# Fitting an antibody to a charged face of a HigA2-like domain

Lysine and arginine make awkward surfaces to bind. Their charged tips prefer water, while their long, flexible stems offer only narrow strips of nonpolar contact. The site considered here, on a HigA2-like helix-turn-helix domain-containing protein from Vibrio, mixes these residues with glutamates and a few hydrophobic side chains across helices, strands and loops. An antibody Fv has to find a grip on that mixture.

Target sequence: MNDEKIKQELQKIIKNEYDCSKLVQREFAELLCKKQSRLCGILNNSIGTISISSLLDLVIKIGWKVETKSNSTSRYGFTLKRDSEKYREWKKGVAKMKRLRTAKTT

Starting Fv: VH: EVQLVESGGGLVRPGRSLRLSCTVSGFKVRNYDMSWVRQAPGKGLEWISFIDSDPDDPTKEYAASVKGRFTISRDDSKNIAYLQMNSLKTEDTAVYYCTRVLVYASFGGEKAAFDVWGQGTTVTVSS VL: DIQMTQSPSSLSASVGDRVTITCRTSQDIKTYLAWYQQKPGKAPKLLIFDADTLQTGVPSRFSGSGSGTVFTLTISSLQPEDFAAYYCQQSESKPWTFGQGTRLEIK

Folding the sequences together gives this model.
Amino acid sequence: MNDEKIKQELQKIIKNEYDCSKLVQREFAELLCKKQSRLCGILNNSIGTISISSLLDLVIKIGWKVETKSNSTSRYGFTLKRDSEKYREWKKGVAKMKRLRTAKTT
Amino acid sequence: EVQLVESGGGLVRPGRSLRLSCTVSGFKVRNYDMSWVRQAPGKGLEWISFIDSDPDDPTKEYAASVKGRFTISRDDSKNIAYLQMNSLKTEDTAVYYCTRVLVYASFGGEKAAFDVWGQGTTVTVSS
Amino acid sequence: DIQMTQSPSSLSASVGDRVTITCRTSQDIKTYLAWYQQKPGKAPKLLIFDADTLQTGVPSRFSGSGSGTVFTLTISSLQPEDFAAYYCQQSESKPWTFGQGTRLEIK
């Protein structure tokens, strides 16, 4: 698998979580500790200048764990497994962000 | 040590009910999706039910062979998963395994395997 | 429903042999296939997920390959403890389905 395909797959995971969260970009970026403009680039397929390492850091914050493949007959690469405790913490963060939005607008 | 222990199996007549329990140790049920898989005598494996880890409104799914008759549930405070089996048929005769779902991501989505299995509990439905 | 067909249904092999088991799917499942081993009277054990990723603690003589509709499990040097049934399982869509199984006998 080449770098662009890896970036695209990591981007899809981030996009899916953004869509499922029902947060606006500013709120989602805040949970990831990133500037909104950086997140906007990721969400709109402007990932050419973003490193695989930076994208991995984001999926780890969302609750993924990187597993390297160590079988000699396996293709070079890695897979992502859910880190259940981190994912639960992430979902709590999403819920908190929604509560803060509601209190502010009412 | 991670362990799943099923209980509640037995011999019952058709039309009756049983409730299976899956007692979990070594991890917290609240953090994992859980599933039930069964195996009829001398046969292969059949997935039958799934429950996700959402504490408020978990998604539950069933194979067509049990839908409407079986109900999966969880009690996160007791660290137990359950399978309520109603209107049992002779075709439901099997070893029932409680399983932990391993969620992984690869090209285009989140997918699943069963990384921890209990020893199984036997349900025999005969007249 | 996605139908899973394993071949062969059974085979006999000697210690040290290279053994290959094939799983064919009725629809494209990309790489969303897992392999399980089940010894007589025991619960299944996960060997491989995502077509070729070895589960922690599984001996390196086990390997998986394939994508789309054809997948293989290979045991590079058969050991006496590998006598078991083997199942493939897809997770592309529910209901998640298993192959009918392959029984491996050691001569």

Residues are numbered sequentially along each chain, without an antibody numbering scheme. Antibody residues are marked heavy or light, and all others belong to the target. The structures and binding effects are model predictions, so experiments might show something different.

Each trial modifies the incumbent, the best design up to that point, and is compared with it. The first incumbent is the starting Fv, which has no reliable placement on the target.

## Trial 1: heavy Phe107 to valine

Valine in place of heavy Phe107 is predicted to leave binding about the same. This trades an aromatic ring in CDR-H3 for a small branched side chain. Neither version docks convincingly, and the starting Fv remains the incumbent.

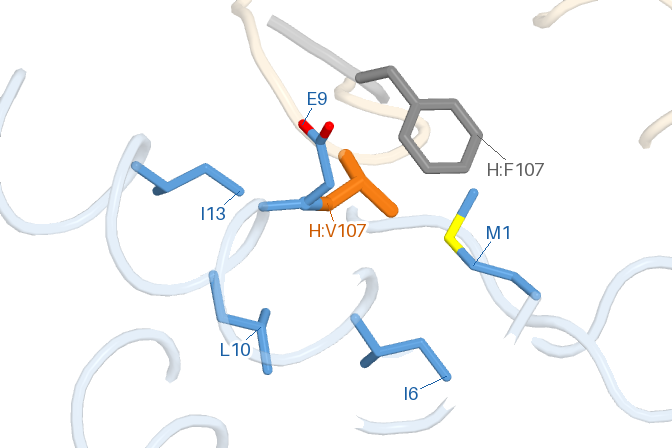
Valine (orange) in place of heavy Phe107 (gray), with target residues including Glu9 and Ile13 in blue. Dashes in these pictures mark polar contacts in a single prediction; the description keeps to bonds found in a majority of the models.

## Trial 2: heavy Leu102 to phenylalanine, heavy Tyr104 to arginine

Phenylalanine in place of heavy Leu102, with arginine in place of heavy Tyr104, is predicted to impair binding. CDR-H3 gains bulk and a positive charge, but without a dependable pose, neither can be tied to a contact. Both substitutions are dropped.

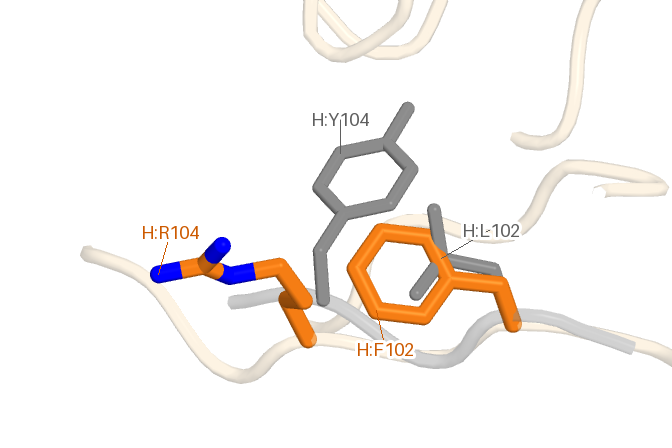
Phenylalanine in place of heavy Leu102 and arginine in place of heavy Tyr104, with the old binder laid onto the new pose and no target residue near enough to draw.

## Trial 3: heavy Tyr104 to valine

On its own, valine in place of heavy Tyr104 is predicted to impair binding. The pose stays uncertain. Since nothing else changes, the tyrosine seems to offer something valine lacks, perhaps its broad ring, and it stays.

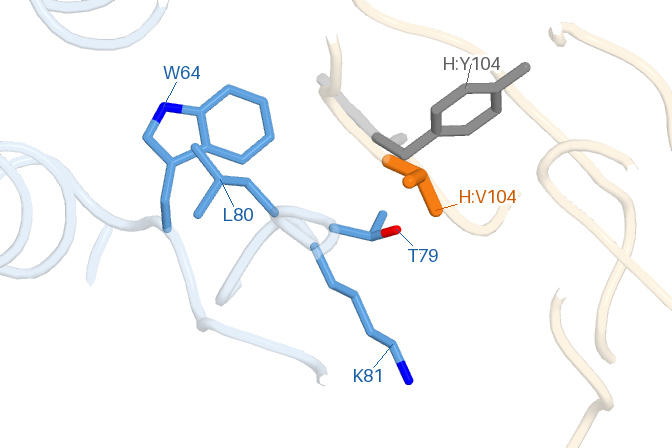
Valine in place of heavy Tyr104, beside Trp64, Thr79, Leu80 and Lys81.

## Trial 4: heavy Asn31 to arginine, heavy Val103 to proline

Arginine in place of heavy Asn31 and proline in place of heavy Val103 are together predicted to impair binding. One adds charge to CDR-H1, and the other removes a backbone hydrogen-bond donor from CDR-H3. No trustworthy contacts separate their effects, and neither is kept.

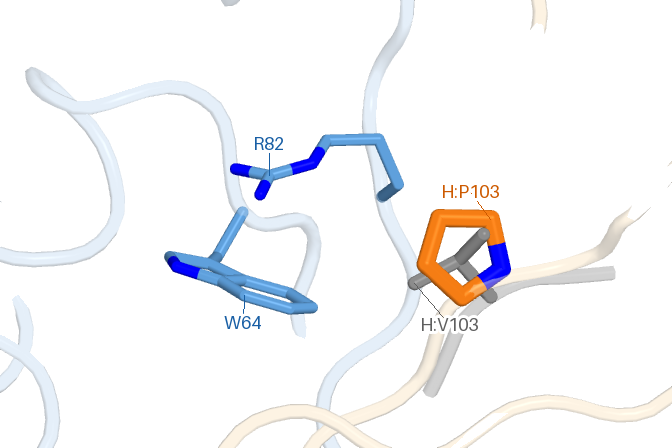
Proline in place of heavy Val103, near Trp64 and Arg82.

## Trial 5: heavy Phe107 to tyrosine, light Asp50 to arginine

Combining tyrosine in place of heavy Phe107 with arginine in place of light Asp50 is predicted to impair binding. Turning a CDR-L2 acid into a base could be unwelcome near so many lysines, though the unresolved docking leaves that a guess. The incumbent stands.

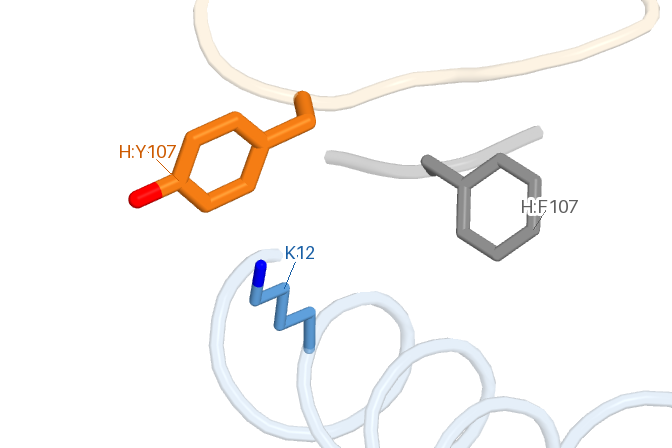
Tyrosine in place of heavy Phe107, with Lys12 drawn and the old binder laid onto the new pose.

## Trial 6: heavy Arg30 to serine, heavy Ala105 to proline

Serine in place of heavy Arg30, alongside proline in place of heavy Ala105, is predicted to impair binding. CDR-H1 loses a charge while CDR-H3 loses flexibility and a backbone NH. The antibody still has no settled position, and the pair is discarded.

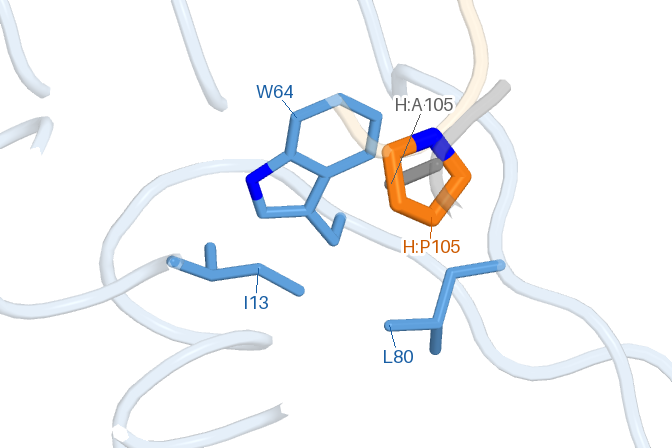
Proline in place of heavy Ala105, with Ile13, Trp64 and Leu80.

## Trial 7: heavy Arg30 to proline, light Thr53 to aspartate

With proline in place of heavy Arg30 and aspartate in place of light Thr53, predicted binding is essentially unchanged. Making the Fv more negative might seem to suit a basic site, yet no reliable pose emerges. The starting Fv carries on.

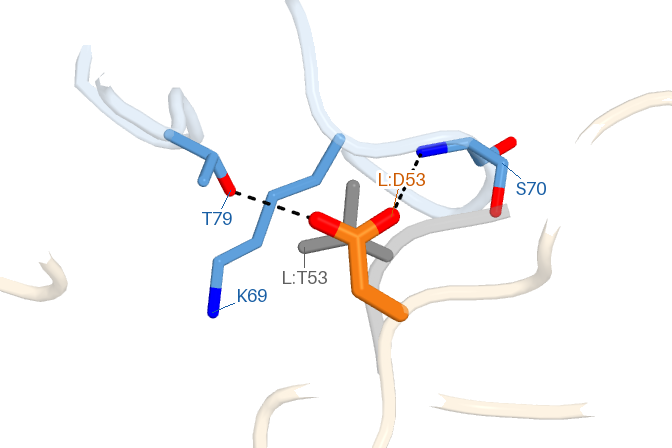
Aspartate in place of light Thr53, next to Lys69, Ser70 and Thr79.

## Trial 8: heavy Ala105 to serine, Phe107 to tyrosine, Gly108 to histidine

Serine in place of heavy Ala105, tyrosine in place of heavy Phe107 and histidine in place of heavy Gly108 are jointly predicted to impair binding. All three add polar groups to CDR-H3, which are costly to bury without partners. The uncertain pose cannot confirm that explanation, and none is retained.

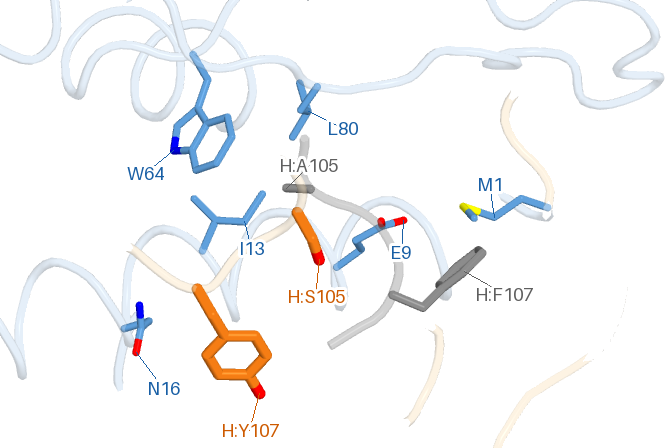
Serine in place of heavy Ala105 and tyrosine in place of heavy Phe107, among residues including Glu9, Ile13, Trp64 and Leu80.

## Trial 9: heavy Ala105 to valine, heavy Phe107 to isoleucine

Valine in place of heavy Ala105, paired with isoleucine in place of heavy Phe107, is predicted to impair binding. Both are nonpolar and branch close to the backbone, which may restrict the loop's shape. Docking remains ambiguous, and the incumbent is unchanged.

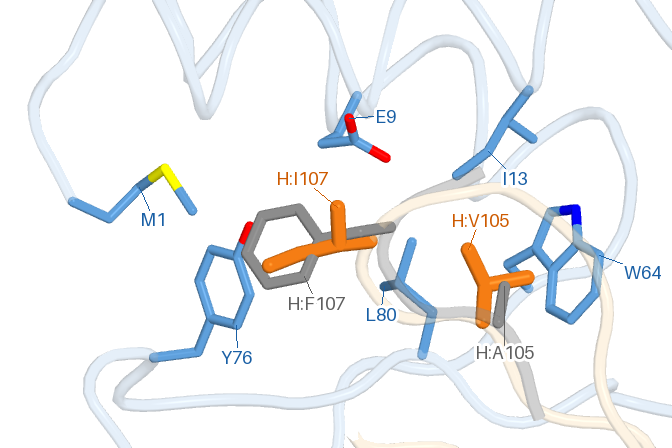
Valine in place of heavy Ala105 and isoleucine in place of heavy Phe107, with neighbors including Ile13, Trp64, Tyr76 and Leu80.

## Trial 10: heavy Gly109 to threonine

Threonine in place of heavy Gly109 is predicted to improve binding, and this design becomes the incumbent. The antibody now takes a defined position, with CDR-H3 reaching the target strand around Lys81 and Arg82 and the helix bearing Asn16.

The threonine itself only grazes Lys12, hardly enough to explain the gain. Because glycine allows many backbone shapes and threonine far fewer, the substitution may help the loop hold a useful conformation.

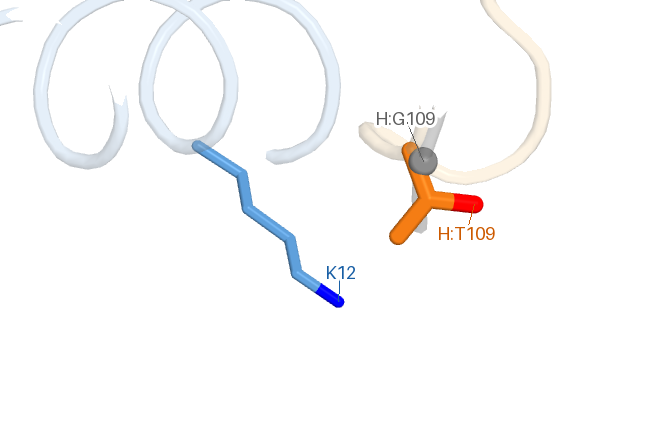
Threonine in place of heavy Gly109, with Lys12.

## Trial 11: heavy Leu102 to asparagine, Phe107 to leucine, Gly108 to proline

Asparagine in place of heavy Leu102, leucine in place of heavy Phe107 and proline in place of heavy Gly108 are predicted to impair binding severely. In the incumbent, heavy Leu102 rests against Lys81, heavy Phe107 brushes Glu9 and Lys12, and the heavy Gly108 backbone hydrogen-bonds to Asn16.

The variant loses its defined pose and is set aside. Asparagine may be a poor partner for a lysine's nonpolar stem, and proline may distort the backbone facing Asn16.

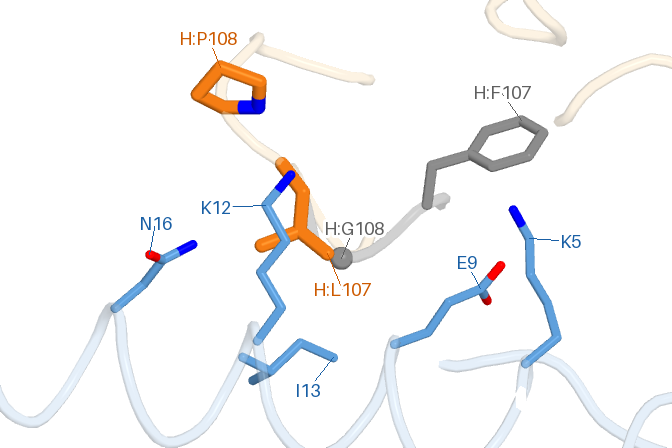
Leucine in place of heavy Phe107 and proline in place of heavy Gly108, with the variant laid onto the earlier pose near Glu9, Lys12 and Asn16.

## Trial 12: heavy Arg30 to phenylalanine, heavy Tyr104 to glycine, light Leu54 to proline

Phenylalanine in place of heavy Arg30, glycine in place of heavy Tyr104 and proline in place of light Leu54 are predicted to impair binding greatly. Heavy Arg30 originally lies against Arg88 despite their like charges, and its backbone hydrogen-bonds to that residue. Heavy Tyr104 skims Trp64, Leu80 and Lys81, while light Leu54 just reaches Asn71.

After the substitutions, docking is unreliable. Losing the tyrosine may contribute, as trial 3 suggests, but three loops change at once. The incumbent holds.

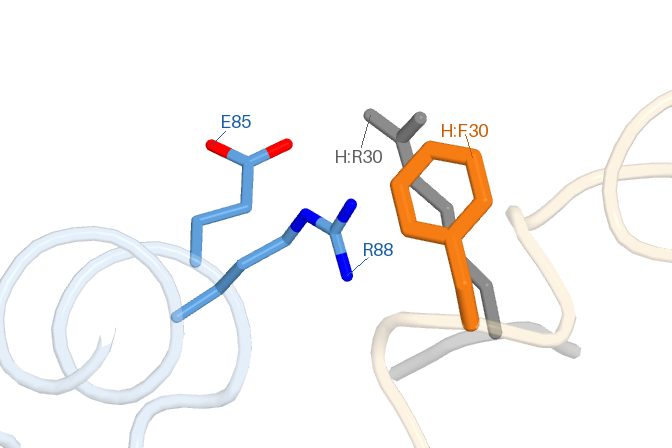
Phenylalanine in place of heavy Arg30, beside Glu85 and Arg88.

## Trial 13: heavy Tyr32 to tryptophan, Val103 to alanine, Phe107 to tryptophan

Tryptophan in place of heavy Tyr32, alanine in place of heavy Val103 and tryptophan in place of heavy Phe107 are predicted to impair binding. Heavy Trp32 keeps the contact with Ser84 and adds a hydrogen bond to it. Heavy Ala103 still lies against Arg82 and bonds to its backbone, but loses Trp64. Heavy Trp107 makes only glancing contacts with Glu9, Lys12 and Arg75.

Elsewhere, light Asp50 gains a salt bridge to Lys69 and a hydrogen bond to Thr79, and the heavy Gly108 backbone bonds to Glu9. However, heavy Ala105 parts from Leu80, and light Phe49 from Lys81. The new polar bonds may not repay the lost packing, and the variant is dropped.

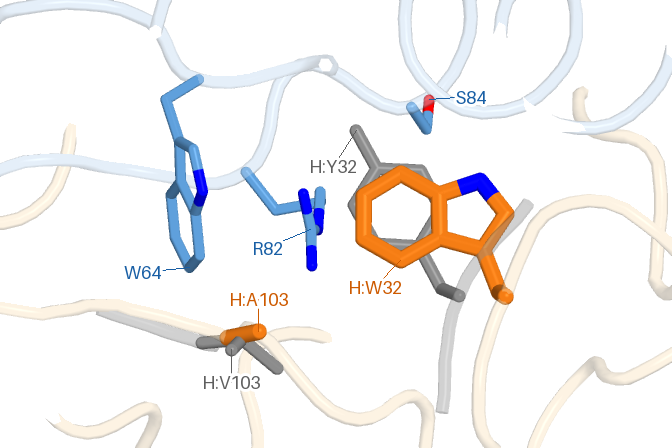
Alanine in place of heavy Val103 and tryptophan in place of heavy Tyr32, with Trp64, Arg82 and Ser84.

## Trial 14: heavy Phe107 to proline, light Gln55 to tryptophan

Proline in place of heavy Phe107, plus tryptophan in place of light Gln55, is predicted to impair binding sharply. The phenylalanine has little hold on Glu9 and Lys12, but the glutamine hydrogen-bonds to Lys81, and tryptophan lacks its amide oxygen. Either that loss or a proline kink could explain why the pose becomes uncertain. Neither substitution is kept.

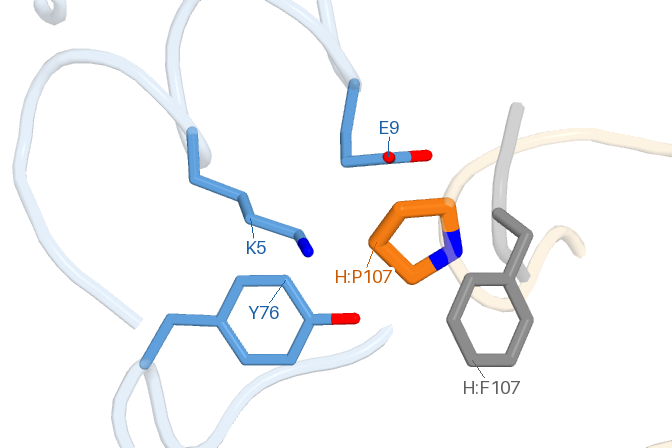
Proline in place of heavy Phe107, near Lys5, Glu9 and Tyr76.

## Trial 15: heavy Tyr32 to phenylalanine, heavy Phe107 to glycine

Phenylalanine in place of heavy Tyr32 and glycine in place of heavy Phe107 are predicted to improve binding substantially, giving a new incumbent. Heavy Phe32 sits against Ser84 as the tyrosine did, and heavy Gly107 still only skirts Glu9 and Lys12. The backbone bond from heavy Arg30 to Arg88 disappears.

These contacts do not explain the gain. Removing an underused ring or an unpaired hydroxyl could help, but the credit belongs to the pair.

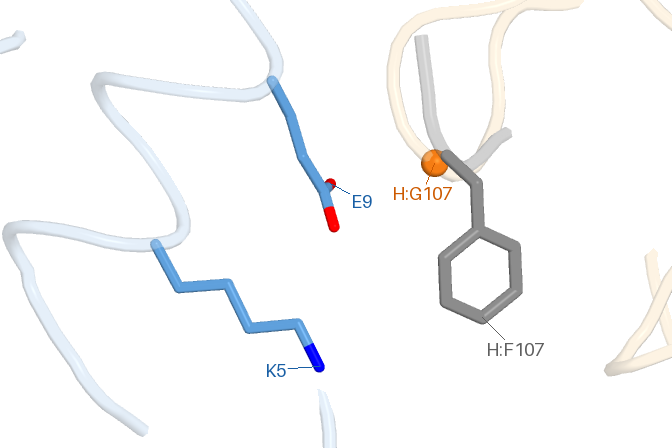
Glycine in place of heavy Phe107, with Lys5 and Glu9.

## Trial 16: heavy Pro55 to alanine, Ser106 to arginine, Gly108 to isoleucine

Alanine in place of heavy Pro55, arginine in place of heavy Ser106 and isoleucine in place of heavy Gly108 are predicted to impair binding markedly. Beforehand, heavy Pro55 in CDR-H2 lightly meets Arg88, heavy Ser106 grazes Arg75, and the heavy Gly108 backbone bonds to Asn16.

The variant has no dependable placement and is discarded. Arginine may repel Arg75, while isoleucine may crowd a spot where the backbone approaches the helix.

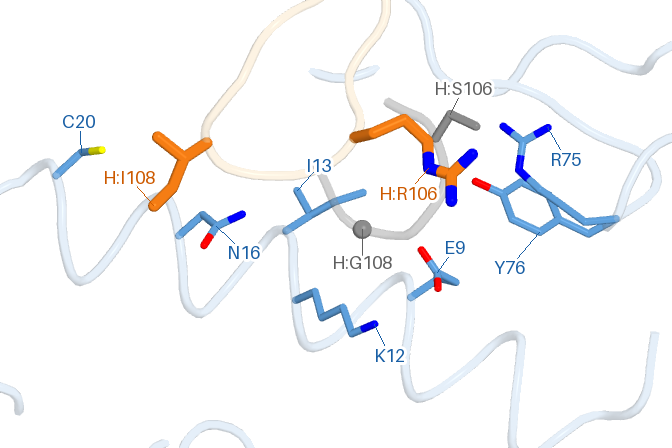
Arginine in place of heavy Ser106 and isoleucine in place of heavy Gly108, among residues including Lys12, Asn16 and Arg75.

## Trial 17: heavy Val103 to tryptophan, heavy Glu110 to threonine, light Ser91 to alanine

Tryptophan in place of heavy Val103, threonine in place of heavy Glu110 and alanine in place of light Ser91 are predicted to improve binding, and all three are carried forward. Heavy Trp103 preserves the backbone bond to Arg82 but loses valine's packing against Trp64 and Arg82. Heavy Thr110 stays against Trp64, giving up glutamate's salt bridge to Arg82. Light position 91, in CDR-L3, makes no lasting target contact in either form.

The reason for the gain is unclear, but this design evidently does without the salt bridge.

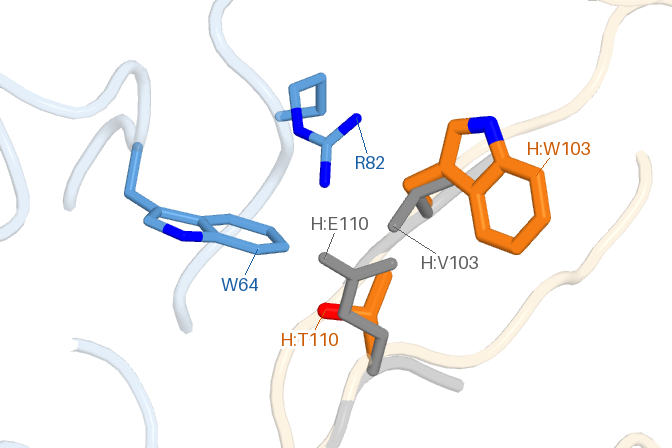
Tryptophan in place of heavy Val103 and threonine in place of heavy Glu110, beside Trp64 and Arg82.

## The resulting design

The trial 17 design is the best overall, with a confidently modelled interface and far better predicted binding than the start. It carries heavy Phe32, Trp103, Gly107, Thr109 and Thr110, together with light Ala91.

Final Fv: VH: EVQLVESGGGLVRPGRSLRLSCTVSGFKVRNFDMSWVRQAPGKGLEWISFIDSDPDDPTKEYAASVKGRFTISRDDSKNIAYLQMNSLKTEDTAVYYCTRVLWYASGGTTKAAFDVWGQGTTVTVSS VL: DIQMTQSPSSLSASVGDRVTITCRTSQDIKTYLAWYQQKPGKAPKLLIFDADTLQTGVPSRFSGSGSGTVFTLTISSLQPEDFAAYYCQQAESKPWTFGQGTRLEIK

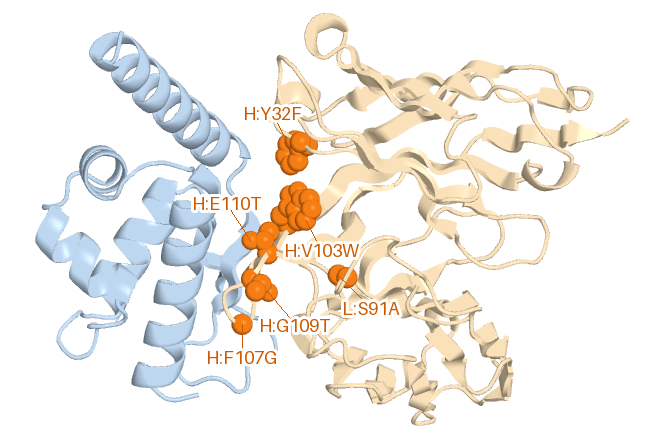
The whole final complex, with the target pale blue, the binder pale orange and side chains that differ from the start as orange spheres.

## What this target wants

The predictions favor a CDR-H3 that meets the target strand backbone to backbone, with heavy Trp103 bonding to Arg82 and heavy Ala105 to Leu80. That small alanine also nestles against Ile13, Trp64 and Leu80, while heavy Thr110 adds contact with Trp64. Heavy Gly108 bonds to Asn16 through its backbone. Threonine is favored over glycine at heavy 109, the only gain traced to a single substitution.

Lys81 suits nonpolar neighbors, heavy Leu102 and the framework residue light Phe49, plus a hydrogen-bond partner in light Gln55. Nearby, light Thr53 lies against Lys69 and Thr79, and the light Asp52 backbone bonds to Asn71. In CDR-H1, a phenylalanine ring at heavy 32 covers Ser84, while the backbones of heavy Asn31 and Arg30 bond to Ser84 and, once again, Arg88.

The predictions favor keeping tyrosine at heavy 104 and find no need for a large side chain at heavy 107. They argue against proline in CDR-H3, added arginines and anything larger at heavy 105 or 108, though these warnings come from combined substitutions. Above all, they favor preserving backbone pairing and close packing over collecting salt bridges.